# Designing a nanobody against a Streptomyces regulatory protein

The target is a regulatory protein from Streptomyces sp. PRh5; the sequence shown may be one domain of it.

Target: MEDAMPIHRRTFPGEPQQLRAARSWTRATLNGHPHSEDAALIVTELGTNALMHTASGDPAGAFHVALTVSELTVTIAVTDSGDAKTSSHLASRR

Starting nanobody, numbered sequentially along the chain: QVQLVESGGGLVQAGGSLRLSCAASGSIADAEFIGWYRQAPGKQRELVAAIVLGILIQYADSVKGRFTLSRDNAKNTVYLQMNSLKPEDTAVYYCNVWDDNDYWGQGTQVTVSS

The two are predicted to dock like this:
Amino acid sequence: MEDAMPIHRRTFPGEPQQLRAARSWTRATLNGHPHSEDAALIVTELGTNALMHTASGDPAGAFHVALTVSELTVTIAVTDSGDAKTSSHLASRR
Amino acid sequence: QVQLVESGGGLVQAGGSLRLSCAASGSIADAEFIGWYRQAPGKQRELVAAIVLGILIQYADSVKGRFTLSRDNAKNTVYLQMNSLKPEDTAVYYCNVWDDNDYWGQGTQVTVSS
Repeated sequence: MEDAMPIHRRTFPGEPQQLRAARSWTRATLNGHPHSEDAALIVTELGTNALMHTASGDPAGAFHVALTVSELTVTIAVTDSGDAKTSSHLASRR
Repeated sequence: QVQLVESGGGLVQAGGSLRLSCAASGSIADAEFIGWYRQAPGKQRELVAAIVLGILIQYADSVKGRFTLSRDNAKNTVYLQMNSLKPEDTAVYYCNVWDDNDYWGQGTQVTVSS
């Protein structure tokens, strides 16, 4: 099955101030999307969880955010530098 | 300029409890990030509990169910209630607040004996 949905990725340093950066990036990327606000909150939640893994909590650590976007859905995945991955899926009904 | 002072550390037997306090010299009600870190000798500093955006409270897996983060905005104070303490919780605990400026306390030692 070929997936035509856009995927937007960005890596952020593993620092608390980067949670604001990740949230802002998510809102800008999903501007106008019905899930924009919820996705920004989830990115913050998953990013905070990534900071709590040892590798991401190190100033040398990082977390990687991936947004897979369709008209009705957003899948959010966050991977820390220790390769732990968490994700959440947002879907609308018409 | 905000200064943070941690207190409440000490020596406790395994299974015991301690309550850490972080008193801020100014308002932290609107802080975007409030967190407790810990660092054991020879180990990297790790985030164990955080309040983000004033509403998102999260804990590291190693402390979930044992540690509770709370705050009293009227007193500009953040608390970490630590129950069922284990020797591996032994560390210096640091309070951190970020709201465009990064503020750190000097830390308080927690030692858990078996």

Every structure and every binding outcome below was inferred by computer, and nothing was measured in the laboratory.

## 1. V52L

The first mutation, V52L, lengthened a hydrophobic side chain in the binder's CDR2, and the design was predicted to bind much worse than the starting design. Val52 had sat against the target's Leu19 and Thr48, two helix residues. With Leu52, the model could not place the side chain against the target with any confidence. The extra bulk may simply not have fitted there. The starting design remained the running best.

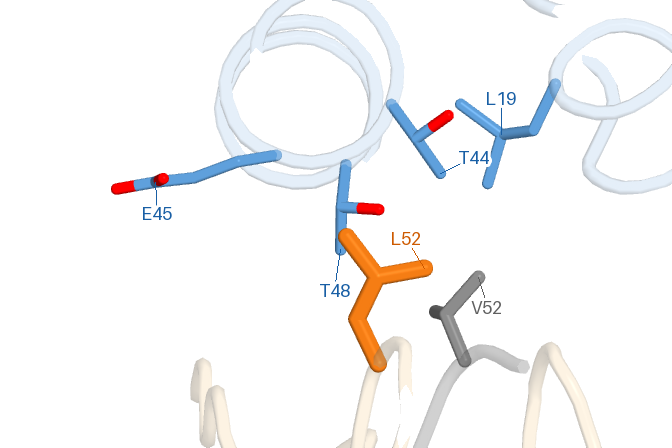
Close-up of V52L, with the old side chain in gray, the new one in orange, and target residues Leu19, Thr44, Glu45 and Thr48 in blue. Dashes in these pictures mark polar contacts in a single prediction; the text counts only contacts that most of the models share.

## 2. L56A

L56A cut back another CDR2 side chain, and the modelled interaction got weaker. In the running best, the binder's Leu56 touched Leu41, Thr44 and Glu45 of the target; Ala56 kept only a glancing contact with Glu45. The binder also shifted in its predicted pose. Val52 picked up Thr44, but Leu53 lost both Arg23 and Thr44, and Gln58 lost Met52. The likely reason is size: alanine is too small to fill the space leucine had occupied. L56A was not kept.

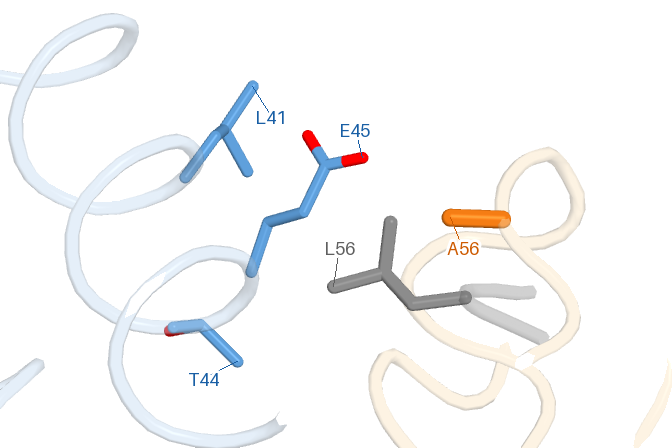
Close-up of L56A beside target residues Leu41, Thr44 and Glu45.

## 3. L53Y

In the next round, L53Y put an aromatic ring with a hydroxyl group in place of a CDR2 leucine. This was computed to be strongly unfavorable. Leu53 had rested on the target's Arg23 and Thr44, whereas no reliable placement emerged for Tyr53. Tyrosine is bulkier and more polar than leucine, and either property could have been the problem. The starting design was still the one to improve on.

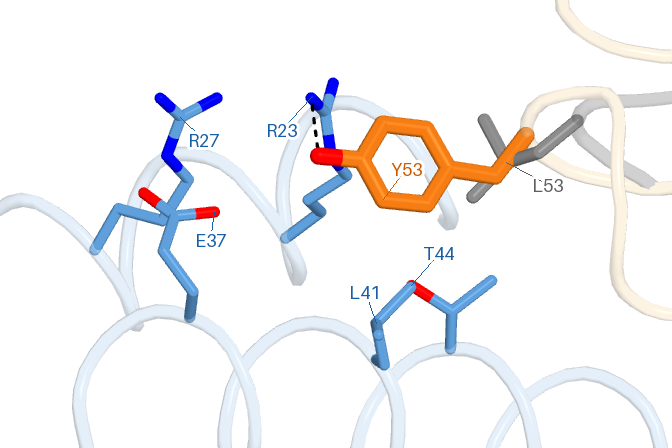
Close-up of L53Y, showing target residues Arg23, Arg27, Glu37, Leu41 and Thr44.

## 4. E32Y

E32Y replaced an acidic CDR1 residue with an aromatic one, and binding was predicted to be worse. Glu32 had formed salt bridges with two target arginines, Arg20 and Arg23, and also lay against Arg20. The model gave Tyr32 no dependable position. Charge offers a plausible explanation, since tyrosine is neutral and cannot form those salt bridges. Glu32 stayed in the running best.

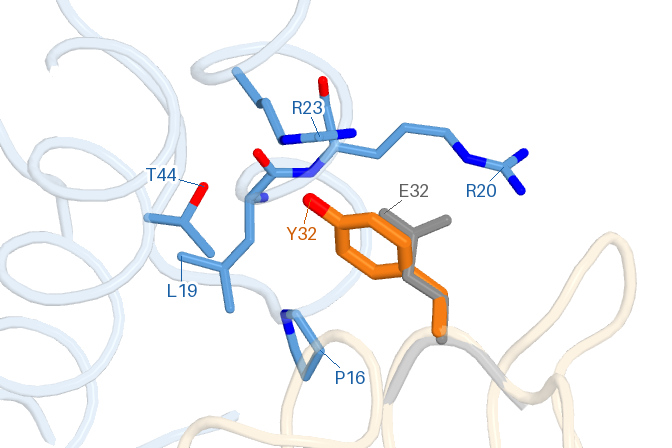
Close-up of E32Y near target residues Pro16, Leu19, Arg20, Arg23 and Thr44.

## 5. Q58H

At the end of CDR2, Q58H exchanged an amide side chain for an imidazole ring, and the design was predicted to bind far worse. The side chain of Gln58 had hydrogen-bonded to the backbone of the target's Glu45 while resting on Thr48 and Met52. None of this could be confidently assigned to His58. Histidine is also polar, so polarity alone seems not to be enough here; the different shape of the ring may matter. The mutation was dropped.

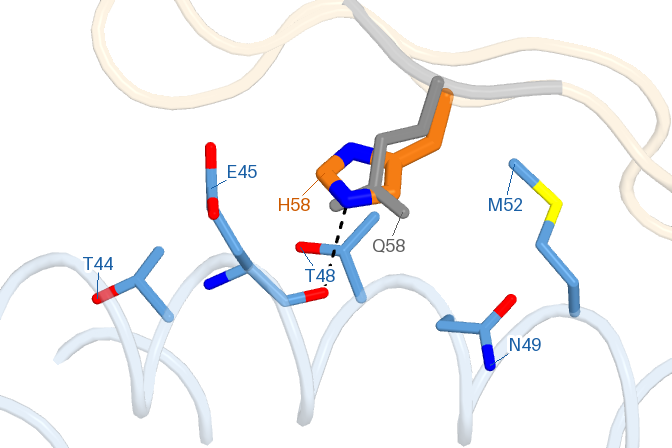
Close-up of Q58H with target residues Thr44, Glu45, Thr48, Asn49 and Met52.

## 6. Q58V

Q58V, at the same position, substituted a hydrophobic side chain, and the modelled interaction again became weaker, though not as sharply as with histidine. Val58 still touched the target's Thr48 and Met52 and added Asn49. Elsewhere, the binder's Gln44 reached Gly57 and its Glu46 reached Ala55. What disappeared was the hydrogen bond to the backbone of Glu45, which valine's side chain cannot make. That loss probably outweighed the added contacts. Gln58 was retained.

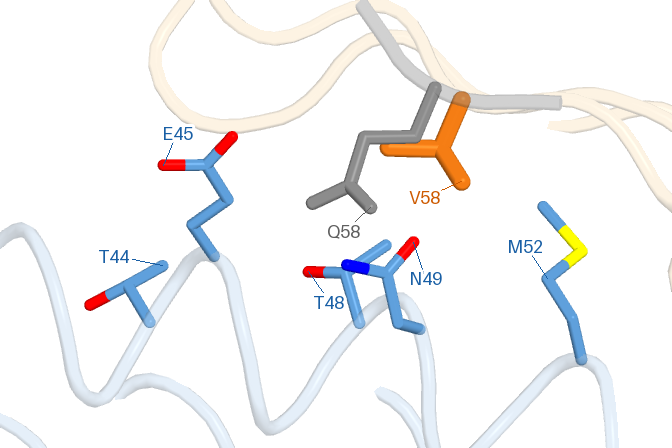
Close-up of Q58V with target residues Thr44, Glu45, Thr48, Asn49 and Met52.

## 7. W98Q

The seventh round moved to CDR3, where W98Q turned a large aromatic residue into a polar one. The result was predicted to bind worse. Trp98 had covered the target's Gln17 and Arg20, but the model was unsure where Gln98 would go. One reading is that this spot gains from a hydrophobic surface, which glutamine largely lacks. The running best kept its tryptophan.

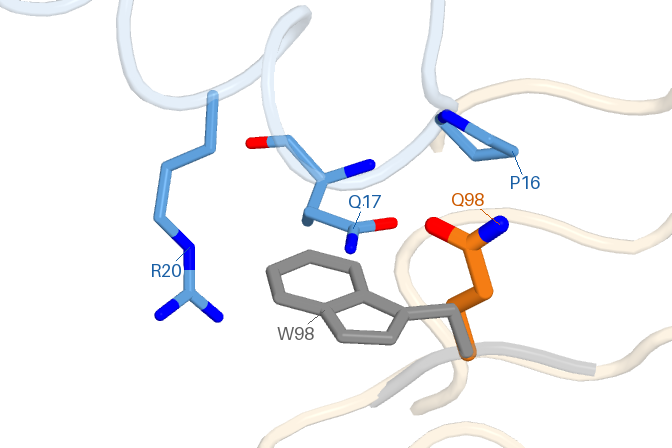
Close-up of W98Q laid onto the earlier design's pose, with target residues Pro16, Gln17 and Arg20.

## 8. F33Y

F33Y added a single hydroxyl group to a CDR1 phenylalanine, and the effect was computed to be very unfavorable. Phe33 had nestled against two hydrophobic target residues, Pro16 and Leu19. For Tyr33, the predicted contacts were too uncertain to rely on. Since the two side chains are so alike, the added polar group beside hydrophobic neighbors is the likeliest culprit. Phe33 stayed.

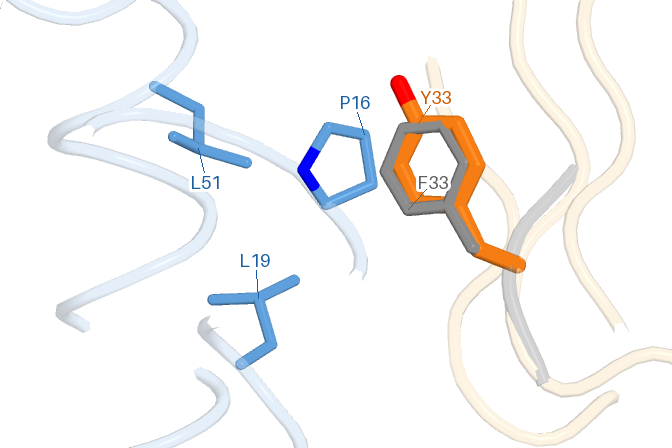
Close-up of F33Y laid onto the earlier design's pose, with target residues Pro16, Leu19 and Leu51.

## 9. A50P, W98D and D99S

Three mutations came together here: A50P in CDR2, with W98D and D99S in CDR3. The combination was predicted to bind much worse. Before the change, Trp98 touched the target's Gln17 and Arg20, while Ala50 only grazed Thr48 and Met52, and Asp99 only grazed Arg20. None of the three replacements had a trustworthy position. Losing the hydrophobic Trp98 may have contributed, as W98Q had also fared worse, but the shares of the three cannot be separated. All were discarded.

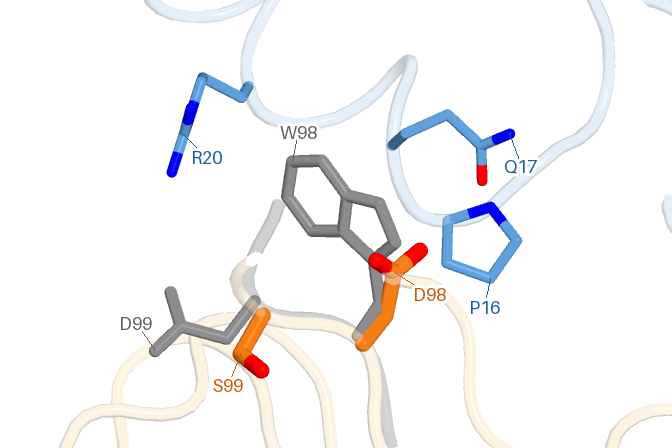
Close-up of W98D and D99S laid onto the earlier design's pose, with target residues Pro16, Gln17 and Arg20.

## 10. Y59K

With Y59K, a CDR2 aromatic residue became a positively charged one, and the design was predicted to bind far worse. Tyr59 had made only a marginal contact with the target's Met52, and Lys59 could not be placed confidently. Putting a charge close to a hydrophobic methionine may be costly, yet so slight a contact does not fully explain so large a drop. The starting design carried on unchanged.

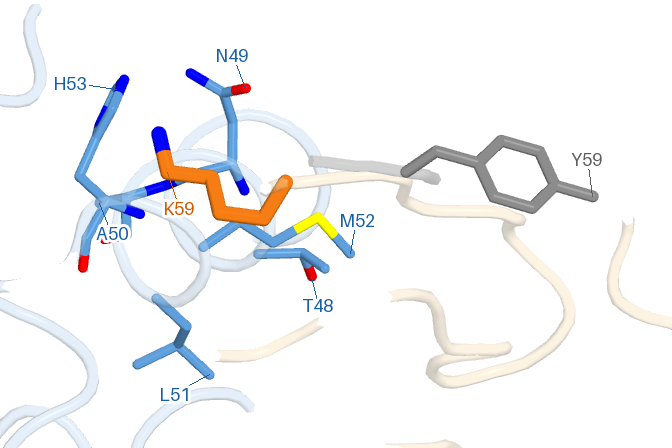
Close-up of Y59K laid onto the earlier design's pose, with target residues Thr48, Asn49, Ala50, Leu51, Met52 and His53.

## 11. A50M

A50M placed a long, flexible side chain where CDR2 had a small one, and binding was predicted to be worse. Locally there was more contact: Ala50 had just brushed the target's Thr48 and Met52, while Met50 lay firmly against both and against Leu51. The cost appeared at neighboring binder positions, where Leu56 lost Leu41 and Gln58 lost its hydrogen bond to the backbone of Glu45. Perhaps the larger side chain disturbed an arrangement that had worked. Ala50 was kept.

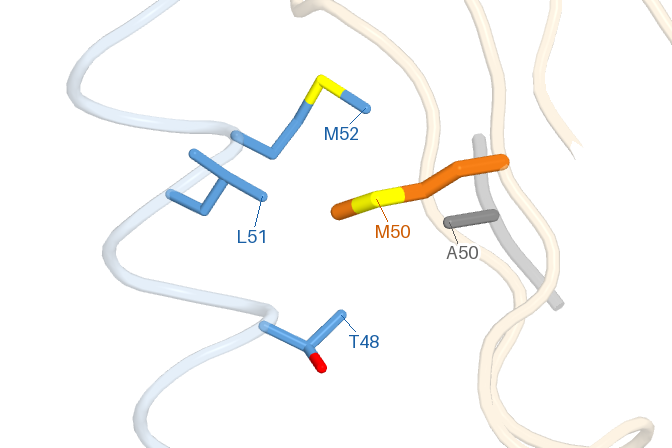
Close-up of A50M with target residues Thr48, Leu51 and Met52.

## 12. V52T

V52T returned to the CDR2 position of the first round, this time with a polar side chain close to valine in size. The design was predicted to bind better. Thr52 kept the contact with the target's Thr48 but gave up the one with Leu19, so a simple tally of contacts would not have foretold the gain. A polar side chain may suit the neighborhood of Thr48 better. V52T was carried forward into a new running best.

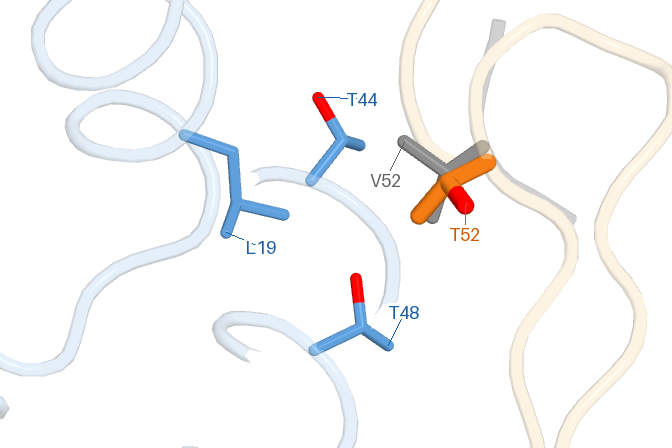
Close-up of V52T with target residues Leu19, Thr44 and Thr48.

## 13. E32Q, F33V and Y59V

Starting from the design with Thr52, this round combined E32Q and F33V in CDR1 with Y59V in CDR2. Together they were computed to be highly unfavorable. Glu32 had salt bridges to the target's Arg20 and Arg23, Phe33 covered Pro16 and Leu19, and Tyr59 skimmed Met52. No replacement was positioned with confidence. Glutamine has no charge to offer the arginines, and valine is smaller than phenylalanine, so either could have hurt, but the round does not tell them apart. The running best was unchanged.

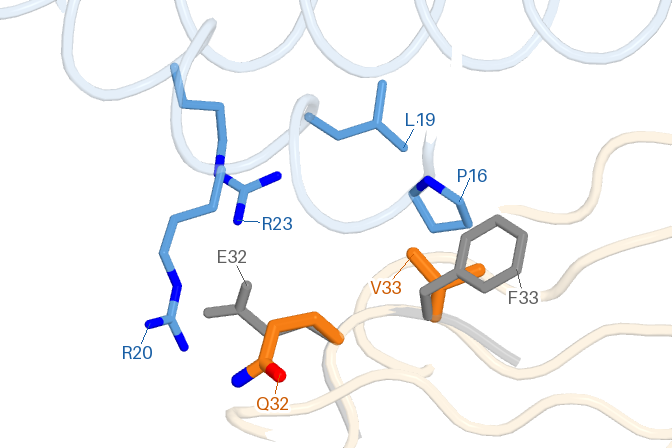
Close-up of E32Q and F33V laid onto the earlier design's pose, with target residues Pro16, Leu19, Arg20 and Arg23.

## 14. F33Y, T52P and L53F

F33Y, T52P and L53F were made together, and the modelled interaction became much weaker, although every new side chain found target contacts. Tyr33 touched Leu19 and Thr44 and hydrogen-bonded to Thr48; Pro52 met Glu45 and Thr48; Phe53 met Ala40, Leu41 and Thr44. The whole pose had shifted, however. Glu32 exchanged its salt bridge with Arg20 for one with Arg27, and Leu56 lost Leu41 and Glu45. Tyr37 gained Pro16, and Gln58 gained a hydrogen bond to the backbone of Asn49. The contacts alone do not settle why this pose fared so badly, nor which mutation was to blame. None was kept.

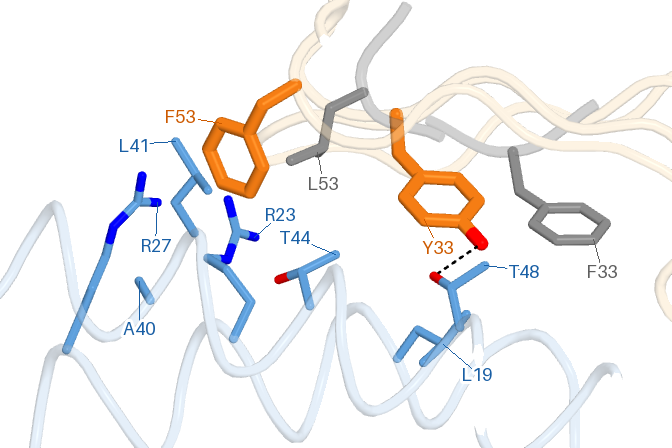
Close-up of L53F and F33Y with target residues Leu19, Arg23, Arg27, Ala40, Leu41, Thr44 and Thr48.

## 15. A50R, Q58A and D102E

This round joined A50R and Q58A in CDR2 to D102E in CDR3, and the design was predicted to bind far worse. Gln58 had been the main contributor of the three, hydrogen-bonding to the backbone of the target's Glu45 and touching Glu45, Thr48 and Met52. Ala50 was only marginally involved, and Asp102 had no steady contact. The new side chains all lacked a confident placement. Alanine's side chain cannot replace glutamine's hydrogen bond, which may be part of the story, but the large, charged Arg50 could matter as well. The Thr52 design stayed in front.

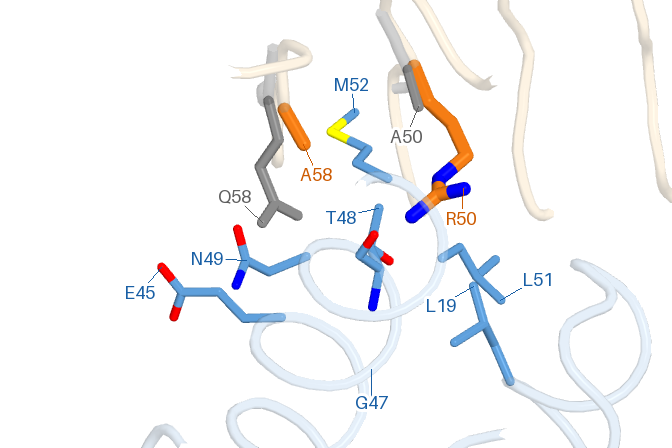
Close-up of Q58A and A50R laid onto the earlier design's pose, with target residues Leu19, Glu45, Gly47, Thr48, Asn49, Leu51 and Met52.

## 16. D30N, W98V and D102S

D30N in CDR1 was combined with W98V and D102S in CDR3, and this trio was predicted to bind better. Val98 held on to the target's Gln17 but let go of Arg20, which Trp98 had also touched. Ser102 gained both a hydrogen bond and close contact with Gln17, where Asp102 had made no steady contact, and the backbone of Asp99 now hydrogen-bonded to Arg20. Residue 30 lacked a steady target contact before and after. The new CDR3 contacts may account for the gain, but no single mutation can claim it. All three joined V52T in the running best.

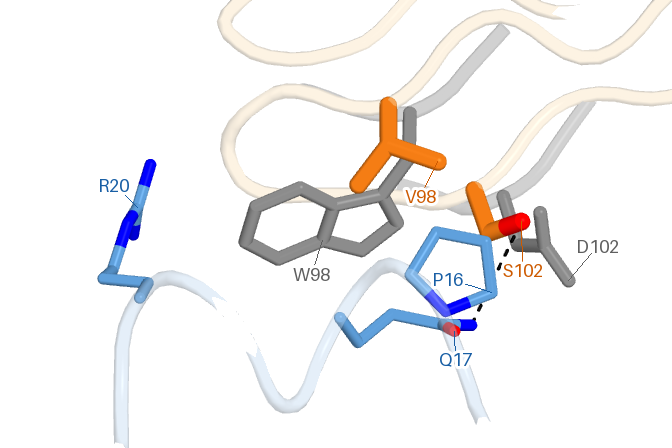
Close-up of W98V and D102S with target residues Pro16, Gln17 and Arg20.

## 17. T52N

T52N exchanged one polar CDR2 side chain for a slightly larger one, and the design was computed to bind better again. Thr52 had rested on the target's Thr48; Asn52 hydrogen-bonded to Thr48 and lay against Thr44. Glu32 also gained contact with Arg20, while Leu53 lost Thr44. Asparagine's amide probably suits this polar patch of the helix. The mutation was kept.

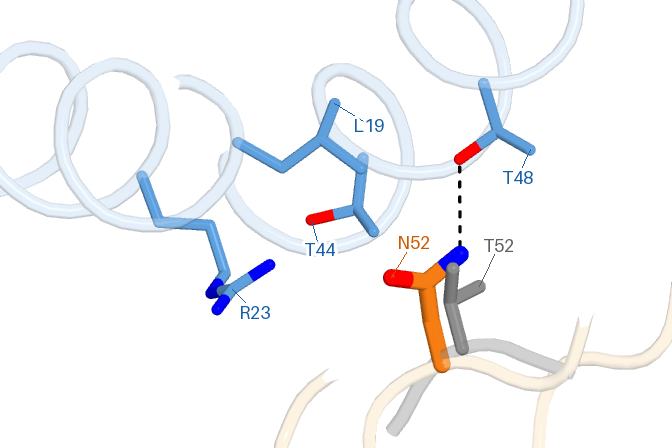
Close-up of T52N with target residues Leu19, Arg23, Thr44 and Thr48.

## The overall best design

The best design of the run carries D30N, V52N, W98V and D102S relative to the start. It is predicted to bind much better than the starting design, through a confidently modelled interface.

Final nanobody: QVQLVESGGGLVQAGGSLRLSCAASGSIANAEFIGWYRQAPGKQRELVAAINLGILIQYADSVKGRFTLSRDNAKNTVYLQMNSLKPEDTAVYYCNVVDDNSYWGQGTQVTVSS

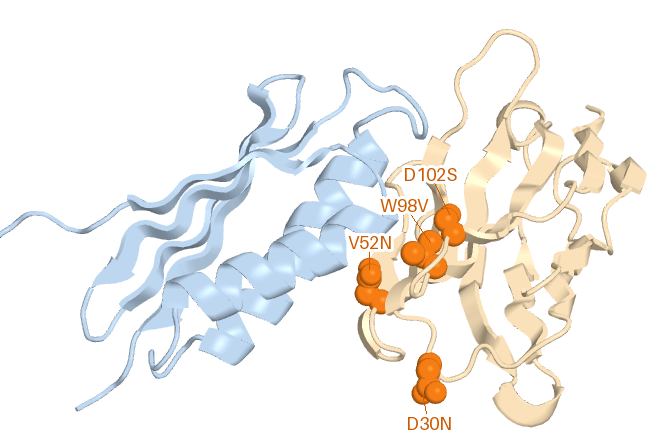
The whole final complex, with the target in pale blue, the binder in pale orange, and the side chains that differ from the start shown as orange spheres.

## What this target wants from a binder

The predictions favor a binder that meets the target's helices with a mixture of charge, hydrophobic surface and well-placed polar groups. Near Arg20 and Arg23, they favor an acid at position 32: tyrosine did worse alone, and glutamine did worse in a combination. Asp100 also keeps a salt bridge with Arg20 in the final model. Position 33 favors phenylalanine against Pro16 and Leu19, with tyrosine a poor substitute.

In CDR2, position 52 favors a compact polar side chain facing Thr48, with asparagine ahead of threonine, threonine ahead of valine, and leucine poor. Leucine looks best of what was tested at 53 and 56, though the evidence against phenylalanine at 53 comes only from a combination. Gln58 deserves protection, since neither histidine nor valine matched it. Position 50 seems to favor staying small, and lysine at 59 is best avoided.

In CDR3, position 98 appears to favor a hydrophobic side chain by Gln17: glutamine did worse alone and aspartate in a combination, while valine was part of a successful one. Serine at 102 looks promising for its contacts with Gln17, but its own contribution, like that of D30N, was never isolated. More contact is not a goal in itself, since A50M touched more of the target locally and was still predicted to bind worse.